The target is an SCP domain-containing protein from Mucorineae.

Target sequence: MLKSIVSTFAVLFWVATQAQPLDKRAIPSNSDIQTILNVHNTFRARHSSPPLVWNATLANFANQWTLRCQFAHSGGPYGENLALRTANWNATVSAWYNEVSLYDYNNPGFSSSTGHFTQVVWKDTTQVGCAVTSCPNLNGNFYACEYSPRGNVIWGGTDPNRFFRTNVLPPRT

Starting nanobody, numbered sequentially along the chain: QVQLQESGGGLVQAGGSLRLSCAASGSDFRFADMGWYRQAPGKQREFVAISGVDYTQYAGSVKGRFTISRDNAKNTVYLQMNSLEPEDTAVYYCNVNKGGVAYWGQGTQVTVSA

Folding the sequences together gives this model.
Amino acid sequence: MLKSIVSTFAVLFWVATQAQPLDKRAIPSNSDIQTILNVHNTFRARHSSPPLVWNATLANFANQWTLRCQFAHSGGPYGENLALRTANWNATVSAWYNEVSLYDYNNPGFSSSTGHFTQVVWKDTTQVGCAVTSCPNLNGNFYACEYSPRGNVIWGGTDPNRFFRTNVLPPRT
Amino acid sequence: QVQLQESGGGLVQAGGSLRLSCAASGSDFRFADMGWYRQAPGKQREFVAISGVDYTQYAGSVKGRFTISRDNAKNTVYLQMNSLEPEDTAVYYCNVNKGGVAYWGQGTQVTVSA
């Protein structure tokens, strides 16, 4: 709470706009949206998943979450990938996808070491929206992407990983 | 705690070579992305090269002259820089990304004189 930047603020009048990076609100530019979609959809095509489309409601949710500058999952209703201090959107999505190197298609399922990858390529997910906030307390940029329908769904019955088998296919060829 | 130790920078004449090293400790980075960025005075930090588990990528301005490699037993990434030009003068930063969380070294200066 408190260390927020006190910019008090009052005297500083609108200083909050000048004492912090001007906008912690980081709705992506059109160029960033194109990068986010292009990188996701390149990886998704490798895994026989249809391309994602942008959803502004998801992006607004991501924006509101990253603005808190608390590196933790939101607990919201969407699938969610988070990153911290990556250099840009290309690097961010690539880092999530590169967990593919740890995924065992003969033993599909959720793992904290592969969960970003499985969400990136989750076949039934159709929409994505993302945001990034510069967070001084985290020493860098806090990135979030929200996905709908959510991926990484675990079945509650006797075959808990059935949805991973159908939604996370091996690379083509 | 994660630590990155960079070495190998220095002053070199145009056309020369340097080899940068970055040793990572404090976690298992065998499957992380390990790479290099650089920042010249007055410019923004720019991508140079990255080594992932099954891919390697270079910035266009260094492709063919720089080679990234890694030694997973030592948790170390290397950048062999050949045919150096004055435009390569910058602080070179090691970058390691594991699970979406990036770590940065403090940088090593490379200066290429005409």

All structures and outcomes here are computed, so any verdict on binding reflects a prediction and not an experiment.

The first trial combines F31L and G100A. The binder's Phe31, in CDR1, rests against target Leu102, and its Gly100, in CDR3, makes a backbone-to-backbone hydrogen bond with target Leu84. The variant ranks far higher than the start and becomes the best design so far. Leu31 still meets Leu102, while Ala100 keeps the backbone bond and adds contact with target Ala83. Binder Asp33 loses a hydrogen bond to target Asn98, and binder Val53 leaves target Ser101. A methyl group at position 100 may fill a small gap and steady the backbone, though this trial cannot divide the credit.

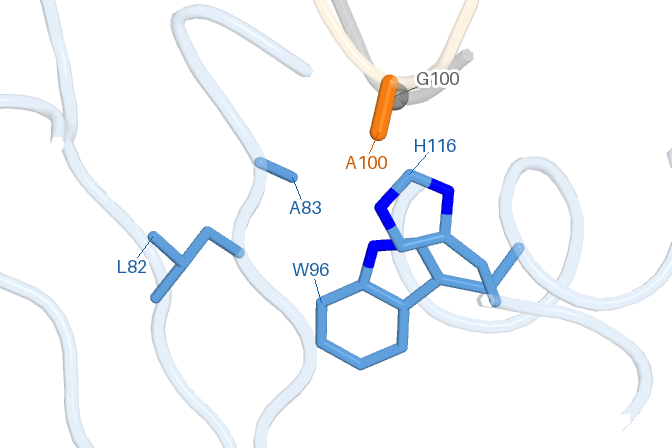
G100A beside target Leu82, Ala83, Trp96 and His116, with the old side chain in gray, the new one in orange and target residues in blue. Each close-up shows one of several predicted models, with close polar atoms joined by dashes; the text goes by what most predictions agree on, which may be fewer bonds.

Next comes Y55D/Y103L. Tyr55 in CDR2 lies against target Asn98 and hydrogen-bonds to it, whereas Tyr103 in CDR3 only grazes target Arg85. By the score, this pair is far inferior to the best design so far. No reliable binding pose emerges. Losing the ring and reach of Tyr55 is a plausible cause, but Leu103 may share the blame.

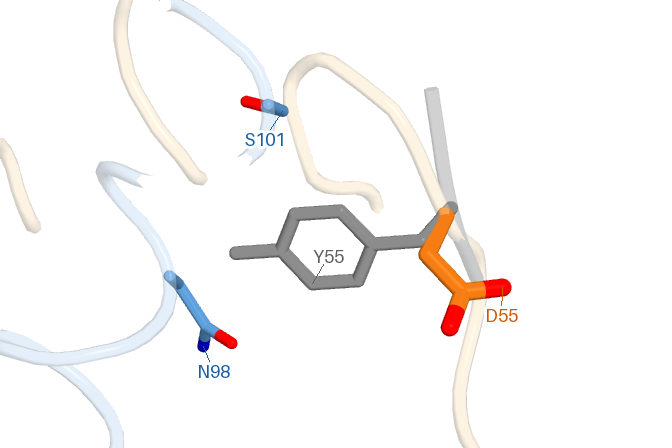
Y55D, laid onto the earlier design's pose, near target Asn98 and Ser101.

A100F/A102G alters two CDR3 residues that bond to the backbone of target Leu84. Ala100 also touches target Ala83, and Ala102 uses its backbone to hydrogen-bond to target Arg85 while nestling against Arg85 and Thr86. The result ranks far lower, and its placement on the target is uncertain. A phenyl ring may be too large where two backbones approach so closely, although the glycine's effect cannot be separated here.

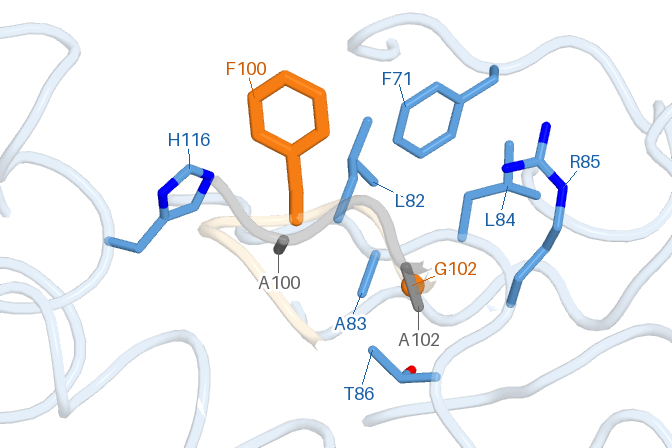
A100F and A102G with target Phe71, Leu82 through Thr86, and His116.

A100T is tried alone, at the alanine that touches target Ala83 and pairs with target Leu84. It is far inferior by the score, with no dependable pose. Threonine is only modestly larger than alanine, but it branches right next to the backbone and carries a hydroxyl. The site probably lacks room for that branch or a partner for the polar group.

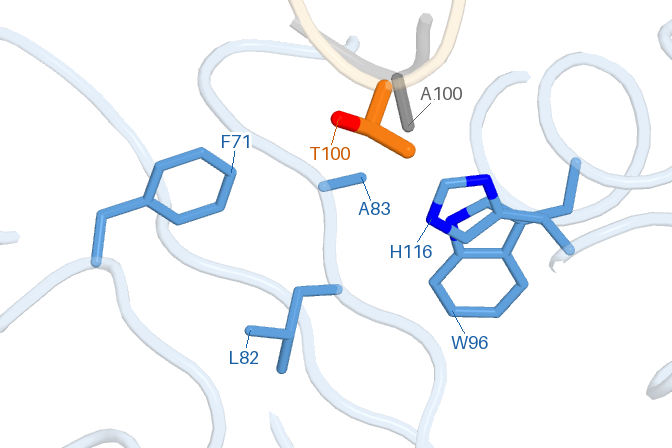
A100T among target Phe71, Leu82, Ala83, Trp96 and His116.

L31F restores the original phenylalanine where the binder's Leu31 contacts target Leu102. This reversal ranks lower. Phe31 reaches the same leucine, and binder Asp33 and Val53 regain their contacts with target Asn98 and Ser101, while Val53 loses touch with Leu102. Because Ala100 stays in place, the comparison shows that leucine itself is preferred at position 31, perhaps because it fits this helix surface better than a rigid ring. Recovering a hydrogen bond does not guarantee a better design.

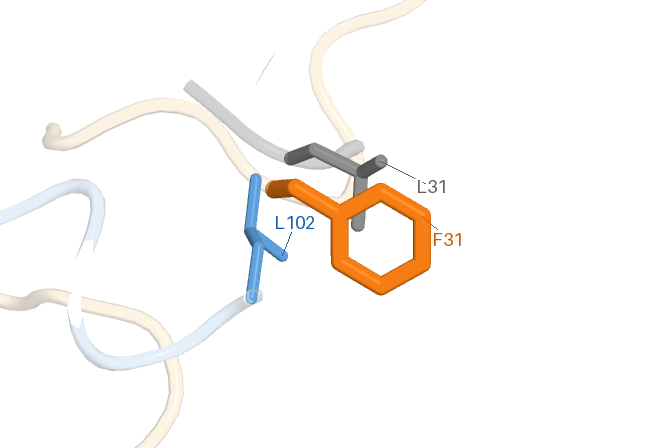
L31F next to target Leu102.

In Y55M/A102N, the binder gives up the tyrosine bonded to target Asn98 and the alanine lying along target Leu84, Arg85 and Thr86. The variant falls far lower in the ranking. The prediction cannot settle on a pose, so the cause must be inferred: methionine cannot replace the tyrosine's hydroxyl, and asparagine may crowd the backbone pairing.

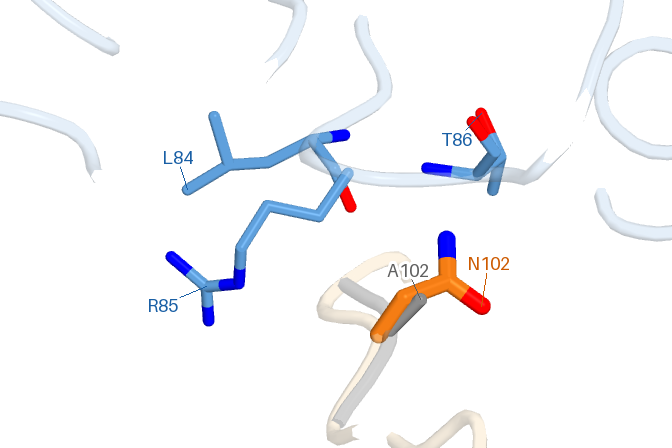
A102N, superimposed on the earlier design's pose, with target Leu84, Arg85 and Thr86.

The following trial is V101M, at a CDR3 valine that sits against target Phe71 and Leu84. Methionine proves far inferior by the score, and the complex has no trustworthy pose. Both side chains are hydrophobic, but valine's branch favors an extended backbone. In this design, that stiffness may help hold the neighboring backbone bonds in position.

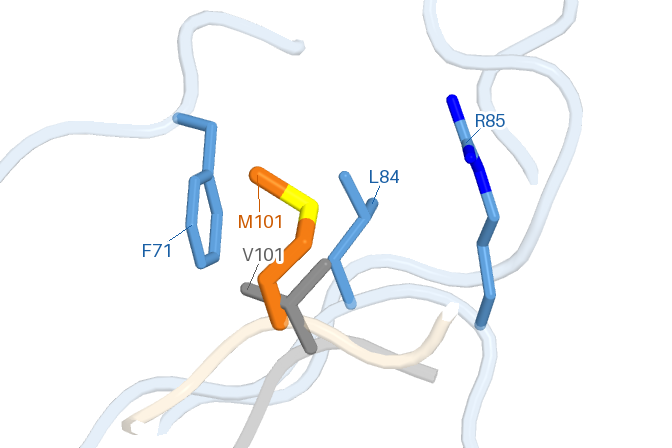
V101M with target Phe71, Leu84 and Arg85.

L31M/A102Y replaces the binder's leucine at target Leu102 and its alanine beside target Leu84 to Thr86. Together they rank far lower, again leaving the pose unresolved. Methionine is a fairly conservative replacement for leucine, so the bulky tyrosine in a close backbone contact is the likelier culprit, though neither is tested alone.

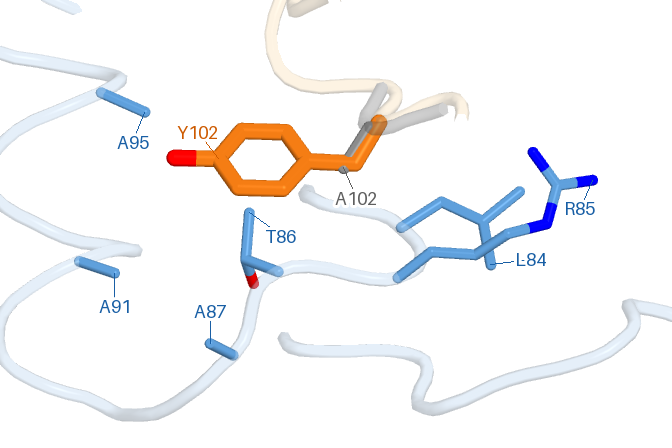
A102Y near target Leu84 through Ala87, Ala91 and Ala95.

With A100I/Y103E, the residues replaced are the alanine on target Ala83 and Leu84 and the tyrosine that brushes target Arg85. The score marks this variant as far inferior, and no convincing pose is found. Glutamate could in principle pair with the arginine, but nothing shows that it does. Isoleucine branches like threonine, which fits the idea that position 100 has little spare room.

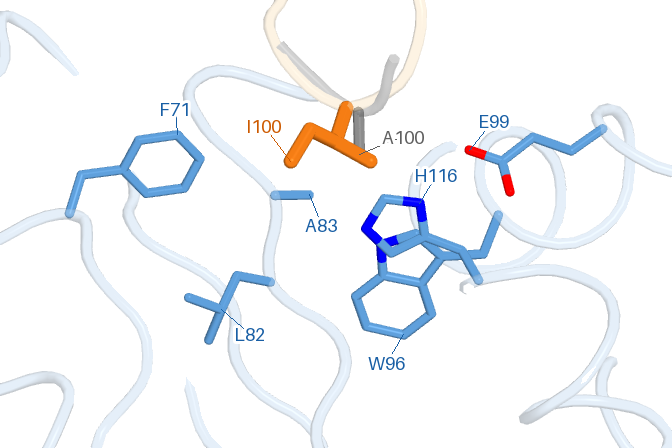
A100I surrounded by target Phe71, Leu82, Ala83, Trp96, Glu99 and His116.

D33L changes a CDR1 aspartate that now has only slight contact with target Asn98. The variant ranks higher and takes over as the best design so far. Leu33 settles against Ala91, Ser94 and Ala95 on a target helix, and the pose shifts. The backbones of binder Leu31 and Val53 now hydrogen-bond to Asn98, and Leu31 also reaches target Ser101. In exchange, binder Tyr55 leaves Asn98 and Val53 leaves target Leu102. These small helix residues offer a largely nonpolar surface, which probably suits leucine better than a charge that is costly to strip of water.

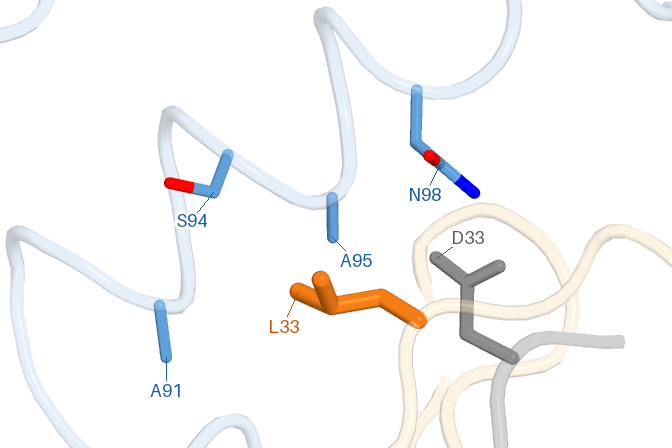
D33L facing target Ala91, Ser94, Ala95 and Asn98.

Y55T/V101M is made on this new background, where binder Tyr55 only skims target Phe43, Arg46 and Ser94, and binder Val101 rests on target Phe71. The ranking is essentially unchanged, so the substitutions are not kept. Thr55 makes no stable contact, and Met101 touches both Phe71 and Leu84. Binder Leu31 and Ala100 lose their contacts with target Ser101 and Ala83, respectively. The methionine that was so costly earlier is tolerated here, perhaps because Leu33 secures the pose or because Thr55 compensates. A substitution's effect can depend on the design that receives it.

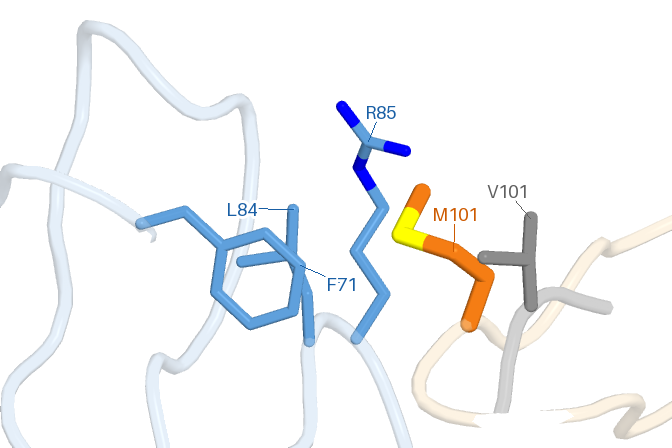
V101M alongside target Phe71, Leu84 and Arg85.

I50D/N95F addresses two marginal contacts: CDR2 Ile50 near target Asn90 and Ser94, and CDR3 Asn95 near target Arg85. This design is inferior by the score. Neither new side chain engages the target consistently. Binder Val101 gains target Leu84, but binder Gln57 loses its hydrogen bond to Asn90, Leu31 leaves target Ser101, and binder Asn97 leaves target Ala95. The cost seems indirect, possibly through altered support for the loops.

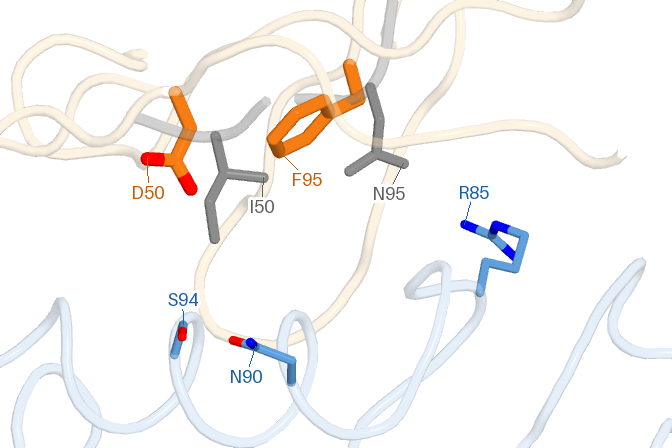
I50D and N95F with target Arg85, Asn90 and Ser94.

Q57V/A100R replaces the CDR2 glutamine bonded to target Asn90 and the alanine at target Ala83 and Leu84. It ranks far lower than the best design so far and yields no credible pose. Valine cannot make the glutamine's side-chain hydrogen bond, and arginine brings length and charge to a site that appears tight. Either could be responsible.

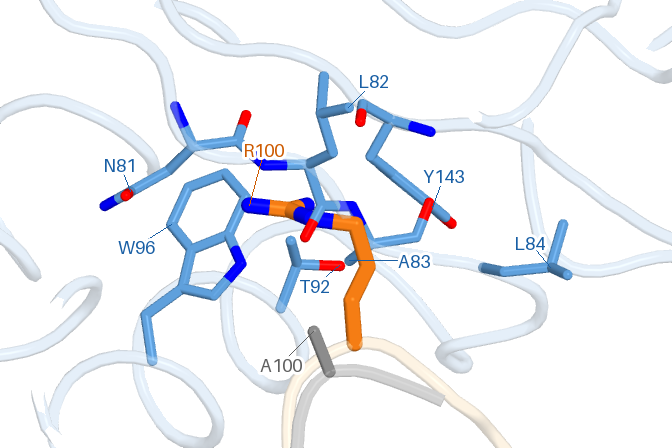
A100R, overlaid on the earlier design's pose, near target Asn81 through Leu84, Thr92, Trp96 and Tyr143.

Then comes Y55H/A102E, at the tyrosine lightly touching target Phe43, Arg46 and Ser94 and the alanine running along target Leu84 to Thr86. Its score makes it far inferior, with the pose left in doubt. Since a variant with threonine at position 55 held its rank, suspicion falls mainly on Glu102. Even with target Arg85 nearby, its size may disrupt the backbone pairing.

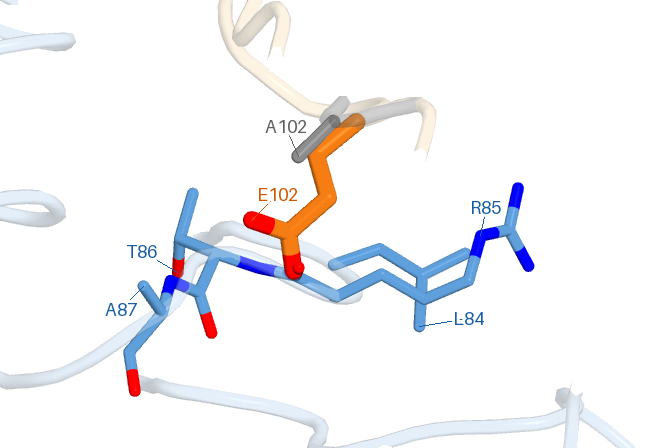
A102E, placed on the earlier design's pose, beside target Leu84, Arg85, Thr86 and Ala87.

I50F/V53R enlarges two CDR2 residues. Ile50 is at the fringe of target Asn90 and Ser94, while Val53 touches target Ser101 and bonds through its backbone to target Asn98. The combination lands far lower in the ranking. Phe50 reaches target Ala91 and Arg53 still meets Ser101, but the backbone bond from position 53 disappears. So do the bond from binder Gln57 to Asn90 and the contact of binder Leu31 with Ser101. The added bulk may push CDR2 out of its hydrogen-bonding position.

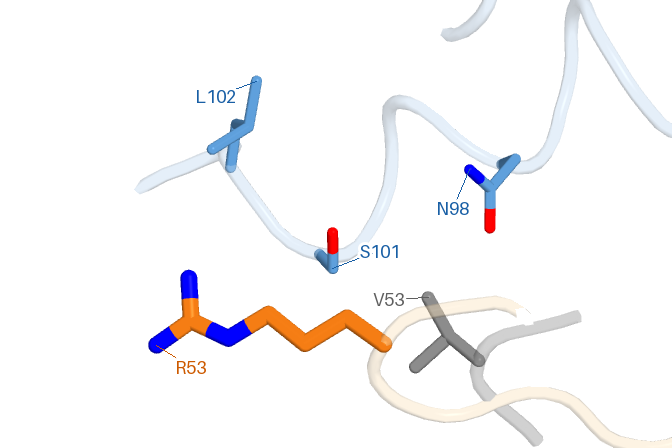
V53R with target Asn98, Ser101 and Leu102.

In I50V/G52I, both original CDR2 residues make only glancing contact, Ile50 with target Asn90 and Ser94 and Gly52 with target Asn98. The variant is far inferior by the score and cannot be placed with confidence. Shortening isoleucine to valine is the milder change. Isoleucine at position 52 could clash with the helix or distort the loop next to binder Val53, but the pair leaves this unproven.

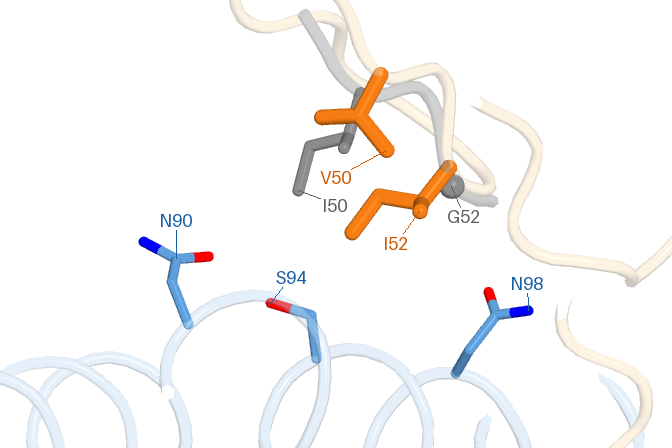
G52I and I50V near target Asn90, Ser94 and Asn98.

D54V/A102G replaces a CDR2 aspartate that hardly reaches target Arg46, along with the alanine that bonds to target Leu84 and Arg85 and lies against Arg85 and Thr86. This variant ranks far higher and becomes the best design so far. Val54 finds target Tyr97. Gly102 keeps both backbone hydrogen bonds while giving up the alanine's packing, and binder Leu31 and Asn97 lose contact with target Ser101 and Ala95, respectively. Valine on an aromatic ring may be worth more than a loosely engaged charge, and glycine may ease the backbone fit, but neither is isolated. Glycine's presence here also points to Phe100 as the likelier problem in A100F/A102G.

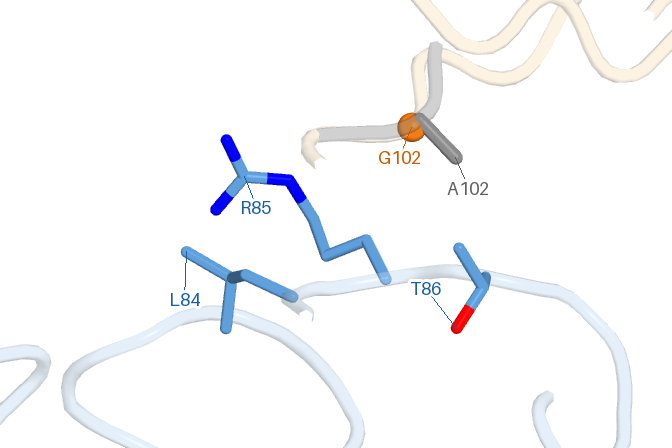
A102G next to target Leu84, Arg85 and Thr86.

The best design overall carries F31L/D33L/D54V/G100A/A102G. It ranks far higher than the start, and its interface is predicted with confidence.

Final sequence: QVQLQESGGGLVQAGGSLRLSCAASGSDFRLALMGWYRQAPGKQREFVAISGVVYTQYAGSVKGRFTISRDNAKNTVYLQMNSLEPEDTAVYYCNVNKGAVGYWGQGTQVTVSA

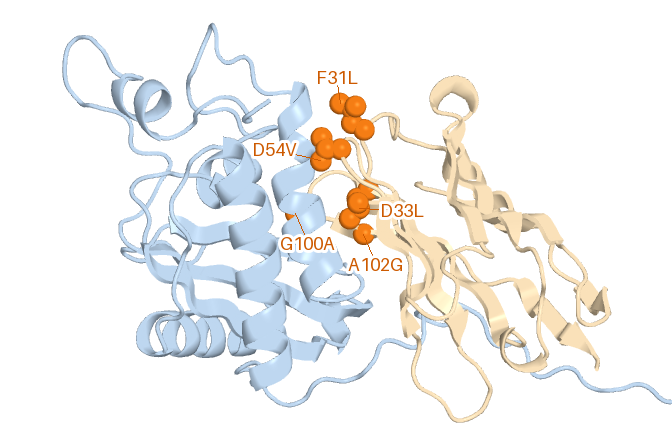
The whole final complex, with the target in pale blue, the binder in pale orange and the side chains that differ from the start as orange spheres.

For this target, the predictions favor a CDR3 that lies close against Ala83 to Arg85, with binder positions 100 and 102 hydrogen-bonding to the backbone of target Leu84. Keep those positions small, with alanine at 100 and glycine or alanine at 102, because every variant with a larger residue at either ranks far lower. Between them, valine is the safer choice against target Phe71. The framework's Tyr37 and Trp104 both rest on target Ala87, and Trp104 bonds to the backbone of Arg85, though neither was varied.

Along the target helix, the predictions favor medium-sized aliphatic side chains: binder Leu31 on Leu102, Leu33 on Ala91, Ser94 and Ala95, and, with less direct evidence, Val53 on Asn98 and Ser101 and Val54 on Tyr97. Polar contacts complete the modelled interface, from the backbones of binder residues 31 and 53 to target Asn98, from Gln57 to target Asn90, and from Tyr55 to target Ser94, with its ring also touching Phe43. Avoid weakly engaged charges facing the helix, and be wary of added bulk at binder positions 50, 52 and 53.